The target was a carrier domain-containing protein from Devosia, possibly a single domain of it: MSLDERACVIVGEALNCPGAIAIGADMSSVAAWDSLGHMAIVAGIENELGRNLTAEQIASITSVRRVAELLGG

The starting binder was a nanobody (VHH), numbered here sequentially along its chain: QVQLQESGGGLVQAGGSLRLSCAASGRTSSNYYMGWFRQAPGKEREFVAAVKWSGGSPYYADSVKGRFTISRDNAKNTVFLQMNSLKPEDTAVYYCAGLDVTTRGGSTPYDWYWGKGTQVTVSS

Co-folded model of the target and the binder:
Amino acid sequence: MSLDERACVIVGEALNCPGAIAIGADMSSVAAWDSLGHMAIVAGIENELGRNLTAEQIASITSVRRVAELLGG
Amino acid sequence: QVQLQESGGGLVQAGGSLRLSCAASGRTSSNYYMGWFRQAPGKEREFVAAVKWSGGSPYYADSVKGRFTISRDNAKNTVFLQMNSLKPEDTAVYYCAGLDVTTRGGSTPYDWYWGKGTQVTVSS
Repeated sequence: MSLDERACVIVGEALNCPGAIAIGADMSSVAAWDSLGHMAIVAGIENELGRNLTAEQIASITSVRRVAELLGG
Repeated sequence: QVQLQESGGGLVQAGGSLRLSCAASGRTSSNYYMGWFRQAPGKEREFVAAVKWSGGSPYYADSVKGRFTISRDNAKNTVFLQMNSLKPEDTAVYYCAGLDVTTRGGSTPYDWYWGKGTQVTVSS
């Protein structure tokens, strides 16, 4: 599974929108991506990576593509 | 099942301080997050602060950075929110929240737990 595909799955599961999240999606295009959804996405990324993100990395999570970048290291 | 109990809310004058507590009972996993959300009348619930139970840097909403501090006491399964320099716009019901994100059998369930909320009122 590509990093892009994995990012879509993580965001979709975190927002309770499985299968509905495309790589081009972001906070402005996905209604479920509110502050609660953002915390869930952070948790999903940290669970996938097995490590913590920095505060700067957390603040940068505004798009699915950014999630894919973070998964790649 | 995790149960969350908030305390420490109340009425305080602008510029004042309050300390909220949230005690958790039940199991805790390594991917357990605890934090605070708040909801003012007529507004959507908003994130305030969170911390991962196993460690890591706490993170905050921009509106509270520098004024609020989240901390945890692992031995007591309790998180605290120290709120300083309070403003009338901080008036809200504050909810303790927990999130368990544990991969089981190839899936990653997101289990949310909520306290009943504690009222914080900041008068001018």

The site was largely helical, with a nonpolar stretch formed by target L36, M39, A40 and A43 and polar residues including E13, E46 and N47 around it. The nanobody met it with all three CDR loops and part of its framework. All structures and outcomes below were computed, and no affinity was measured. Every swap was made in the binder, on the running best.

## Variant 1: positions 31 and 33

The N31->R/Y33->R mutant was predicted to bind about as well as the starting design. In CDR1, R31 kept the hydrogen bond to target N47. R33 traded tyrosine's hydrogen bond to target E46 for a salt bridge, still lying against A43 but leaving M39. Arginine may have preserved the essential polar role, but the swaps were not kept.

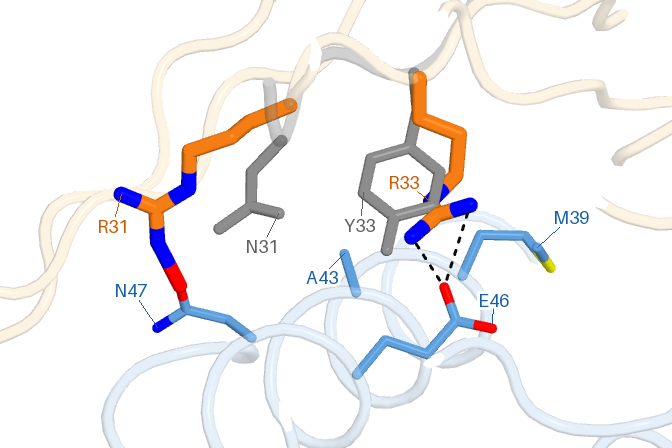
Y33->R and N31->R beside target M39, A43, E46 and N47, with old side chains gray, new ones orange and target residues blue. Each close-up shows one of several predicted models, with close polar atoms joined by dashes; only those that persist from model to model count as bonds in the text.

## Variant 2: positions 56 and 110

G56->S/Y110->F weakened predicted binding. In CDR3, F110 covered target E13, A14, A40 and G44 just as tyrosine had. In CDR2, S56 lost glycine's marginal contact with target N52, and neighbouring G55 lost its backbone hydrogen bond to that residue. Either a disturbed loop or the missing hydroxyl could have been responsible.

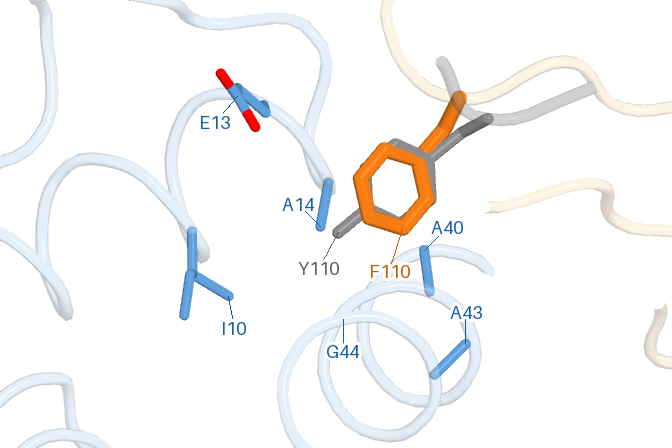
Y110->F with target I10, E13, A14, A40, A43 and G44.

## Variant 3: positions 31, 33 and 99

N31->S/Y33->F/L99->P was expected to weaken binding greatly. No reliable complex emerged, so the new contacts were unknown. The swaps removed the groups that had hydrogen-bonded to target N47 and E46, and replaced the CDR3 leucine resting on A40 with proline, which restricts the backbone.

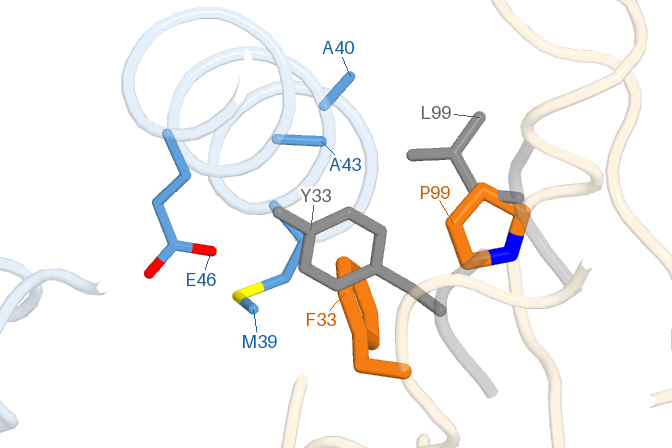
Y33->F and L99->P with target M39, A40, A43 and E46.

## Variant 4: positions 56 and 110

The G56->R/Y110->L mutant was predicted to bind far less avidly, and again could not be placed with confidence. Leucine may have been a poor substitute for a flat ring over target A14, A40 and G44, although replacing the flexible CDR2 glycine could also have mattered.

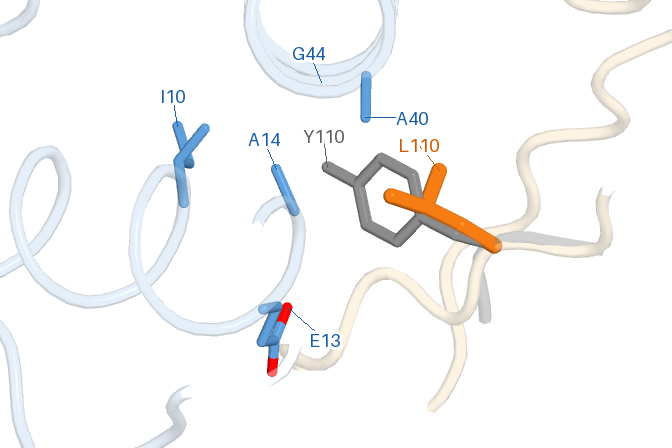
Y110->L with target I10, E13, A14, A40 and G44.

## Variant 5: positions 32 and 59

Y32->F/Y59->F strengthened predicted binding and became the running best. Each swap removed a hydroxyl. Position 32 in CDR1 had no stable target contact before or after, and position 59 in CDR2 stayed against target I58, a nonpolar partner suited to phenylalanine. Framework F47 gained contact with target M39, so tighter hydrophobic packing was a possible cause.

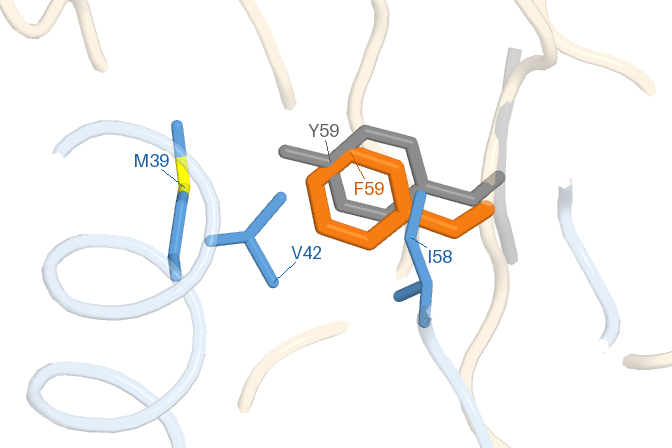
Y59->F with target M39, V42 and I58.

## Variant 6: positions 57, 58 and 112

S57->F/P58->W/W112->K was expected to weaken binding severely. In CDR3, W112 had covered target L36 and M39. Lysine kept L36 and hydrogen-bonded to the A14 backbone, but left M39. In CDR2, position 57 shifted from target A55 to I58, and W58 found no lasting partner. Binder F47 also lost its backbone hydrogen bond to target S35.

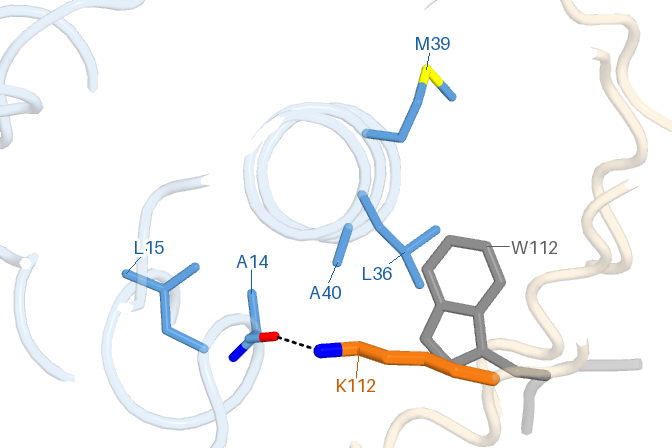
W112->K with target A14, L15, L36, M39 and A40.

## Variant 7: positions 33, 56 and 107

The Y33->F/G56->S/S107->T mutant was predicted to bind less avidly than the running best. F33 lay against target M39, V42 and A43 but could not hydrogen-bond to E46, suggesting that extra packing did not replace the polar link. S56 still grazed target N52, while T107 in CDR3 lost serine's faint contact with E13.

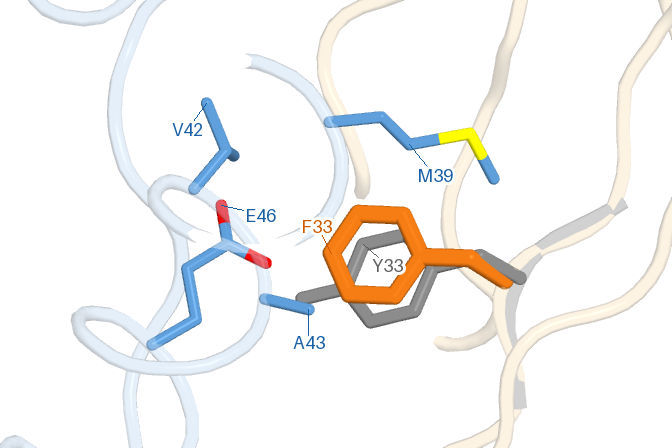
Y33->F with target M39, V42, A43 and E46.

## Variant 8: positions 58 and 112

P58->A/W112->K sharply weakened predicted binding. A58 lost proline's light touch on target A55, and K112 again exchanged M39 for the A14 backbone. The repetition suggested that a hydrogen bond was poor compensation for tryptophan's broad nonpolar face, though position 58 had changed both times.

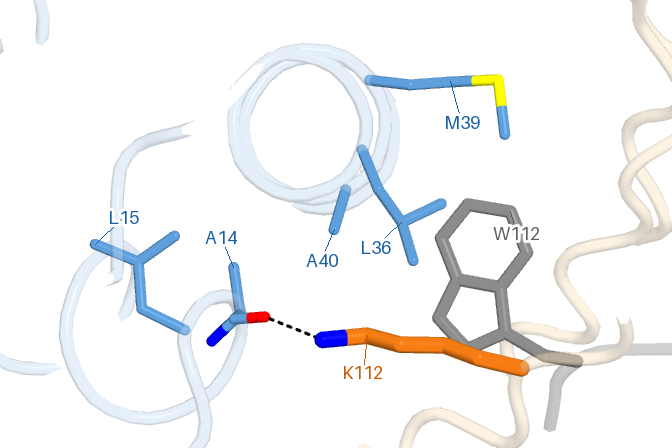
W112->K with target A14, L15, L36, M39 and A40.

## Variant 9: positions 50 and 110

A50->Q/Y110->N was expected to weaken binding. In CDR2, Q50 remained against target M39, as alanine had. The small, polar N110 only brushed target E13, A14 and A40, and the backbone hydrogen bonds to S35 and N52 disappeared. New packing elsewhere, including binder R45 on target L36, apparently did not compensate.

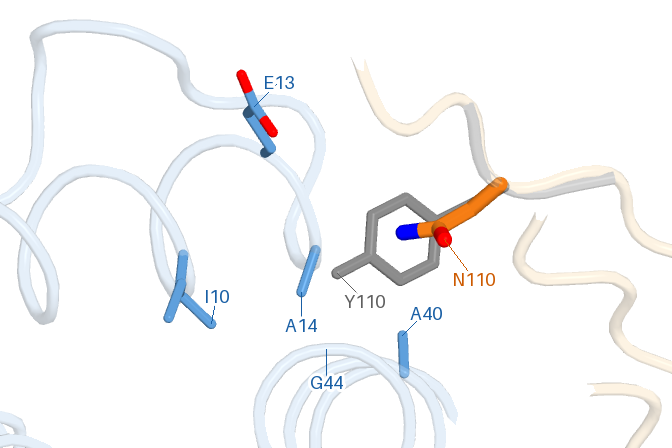
Y110->N with target I10, E13, A14, A40 and G44.

## Variant 10: positions 33 and 57

The Y33->P/S57->F mutant was predicted to bind far less avidly. P33 scarcely reached target A43 and offered nothing to E46, while F57 moved from A55 to T54. Hydrogen bonds to target N47, S35 and N52 also vanished, suggesting that the disturbance had spread beyond the swapped residues.

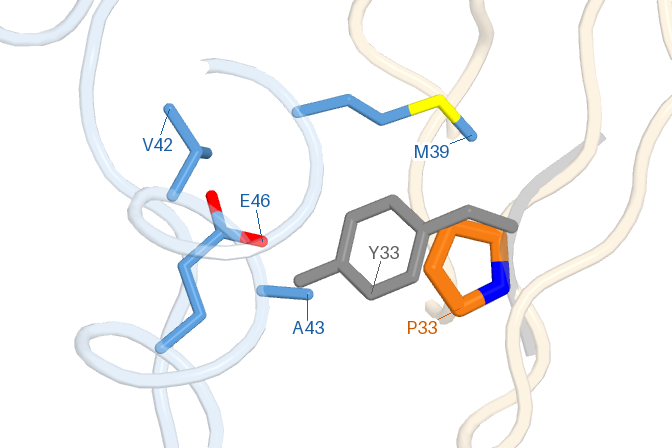
Y33->P with target M39, V42, A43 and E46.

## Variant 11: positions 106 and 112

G106->R/W112->R greatly weakened predicted binding. In CDR3, R106 formed no steady contact, even though glycine had skimmed the acidic target E13. Like lysine, R112 kept target L36 and bonded to the A14 backbone but left M39, as did binder F47. A charged chain again seemed ill suited to this nonpolar patch.

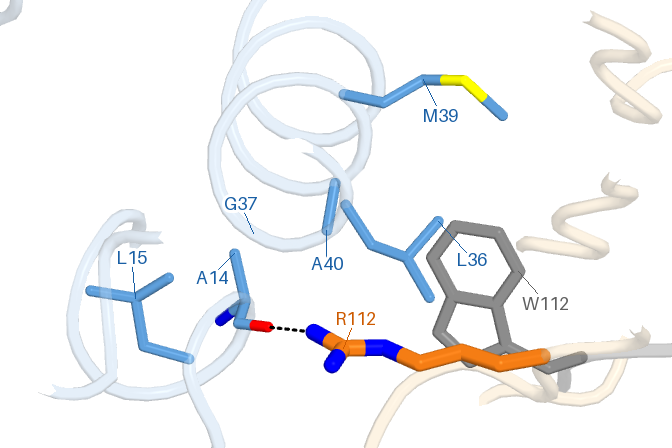
W112->R with target A14, L15, L36, G37, M39 and A40.

## Variant 12: positions 101 and 110

V101->P/Y110->H was expected to weaken binding severely. The smaller ring of H110 kept target A14 and A40 but no longer covered E13 or G44. Position 101 moved from target N47 to A43, and binder T103 lost its hydrogen bond to N47, perhaps because proline reshaped CDR3.

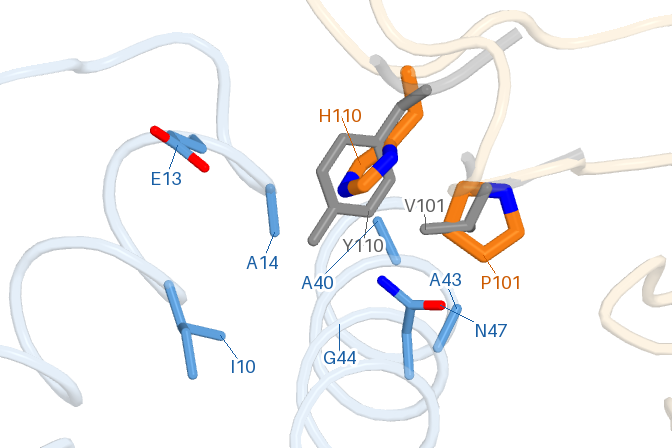
Y110->H and V101->P with target I10, E13, A14, A40, A43, G44 and N47.

## Variant 13: positions 31, 56 and 110

The N31->K/G56->V/Y110->R mutant was predicted to bind far less avidly, and yielded no trustworthy pose. It altered a hydrogen-bonding partner of target N47, the CDR2 glycine and the ring over A14, A40 and G44 together, so the loss could not be assigned to one swap.

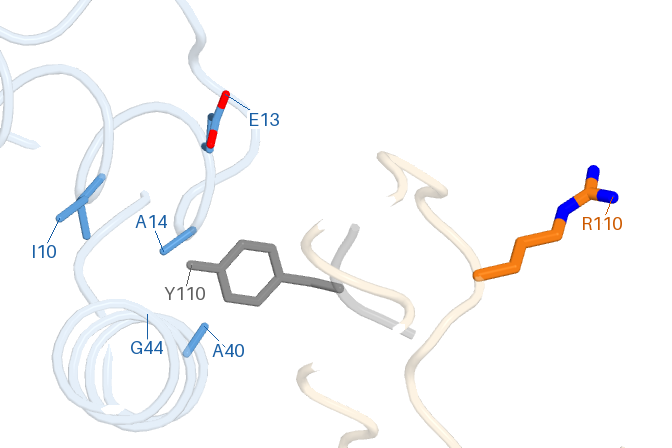
Y110->R laid onto the earlier design's pose, with target I10, E13, A14, A40 and G44.

## Variant 14: positions 33 and 107

Y33->V/S107->R sharply weakened predicted binding, leaving the binder's placement uncertain. Valine could not reproduce tyrosine's hydrogen bond to target E46, a plausible cost. What arginine did in place of the serine bordering target E13 was unknown.

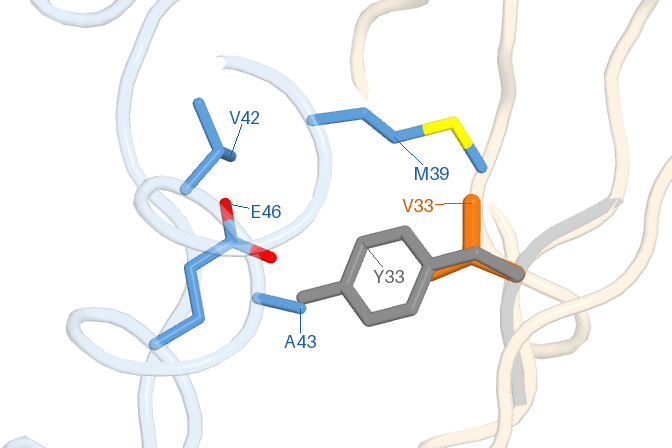
Y33->V laid onto the earlier design's pose, with target M39, V42, A43 and E46.

## Variant 15: positions 31 and 50

N31->T/A50->R was expected to strengthen binding and became the running best. R50 exchanged alanine's packing on target M39 for a salt bridge with E46. T31 gave up the hydrogen bond to target N47, but neighbouring F32 now settled against A43, E46 and N47. The charge pair and the newly engaged ring probably outweighed losses at target M39 and N52, although neither swap was tested alone.

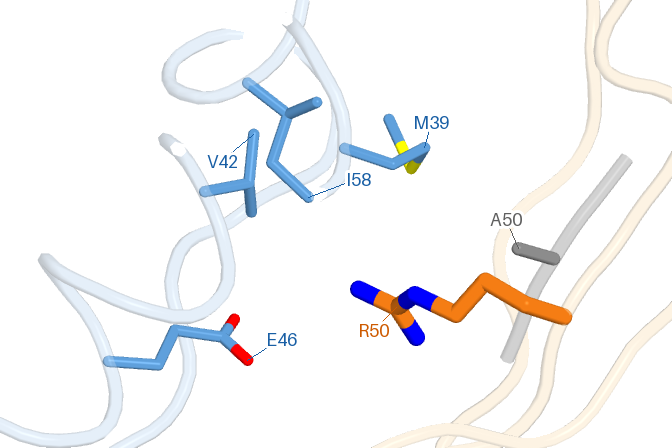
A50->R with target M39, V42, E46 and I58.

## Variant 16: positions 104, 108 and 109

The R104->P/T108->S/P109->R mutant was predicted to bind more avidly and was kept. Within CDR3, S108 retained threonine's backbone hydrogen bond to target E13, and positions 104 and 109 had no stable target contact before or after. The contacts did not explain the gain.

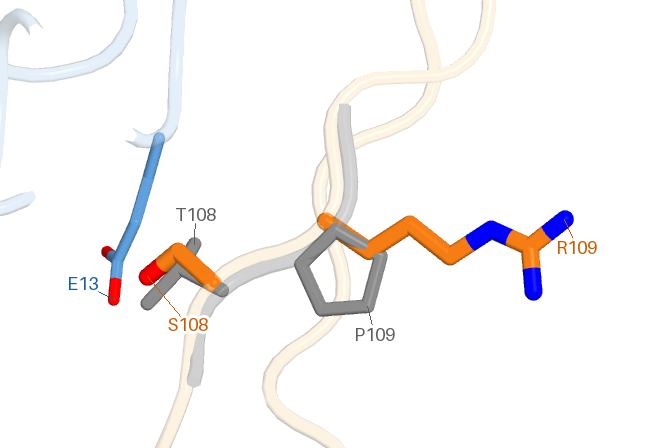
T108->S and P109->R with target E13.

## The resulting design

The best design overall carried N31->T/Y32->F/A50->R/Y59->F/R104->P/T108->S/P109->R. It had a confidently modelled interface and was predicted to bind far better than the starting nanobody.

Its sequence was: QVQLQESGGGLVQAGGSLRLSCAASGRTSSTFYMGWFRQAPGKEREFVARVKWSGGSPFYADSVKGRFTISRDNAKNTVFLQMNSLKPEDTAVYYCAGLDVTTPGGSSRYDWYWGKGTQVTVSS

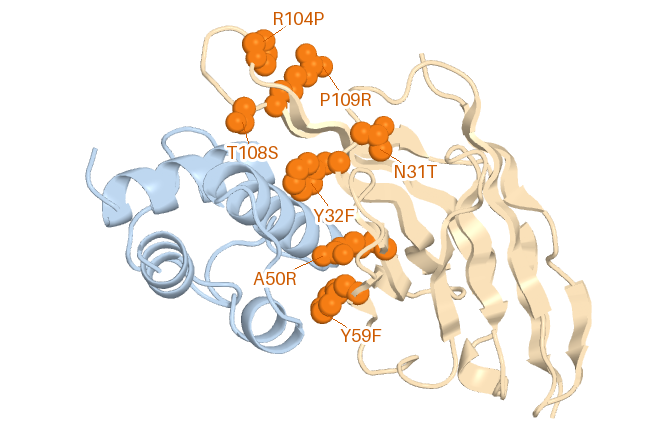
The whole final complex, with the target pale blue, the binder pale orange and side chains that differ from the start as orange spheres.

## What the target asked of a binder

The predictions favored broad nonpolar cover of the target's helices: binder W112 on L36 and M39, supported by framework F37, F47 and W114, and binder Y110 across E13, A14, A40 and G44. Binder F32 added a ring over target A43, E46 and N47, as did F59 over M39, A55 and I58.

They also favored long hydrogen-bond donors and positive charge around target E46, which in the final model received a hydrogen bond from binder Y33 and salt bridges from R50 and K52. Backbone hydrogen bonds tied binder F47 to target S35 and binder S108 to target E13.

The predictions disfavored positive charge at binder position 112, nonpolar residues at 33, and every tested replacement of Y110 or G56. Because swaps always came in groups, these preferences remained inferences from recurring patterns.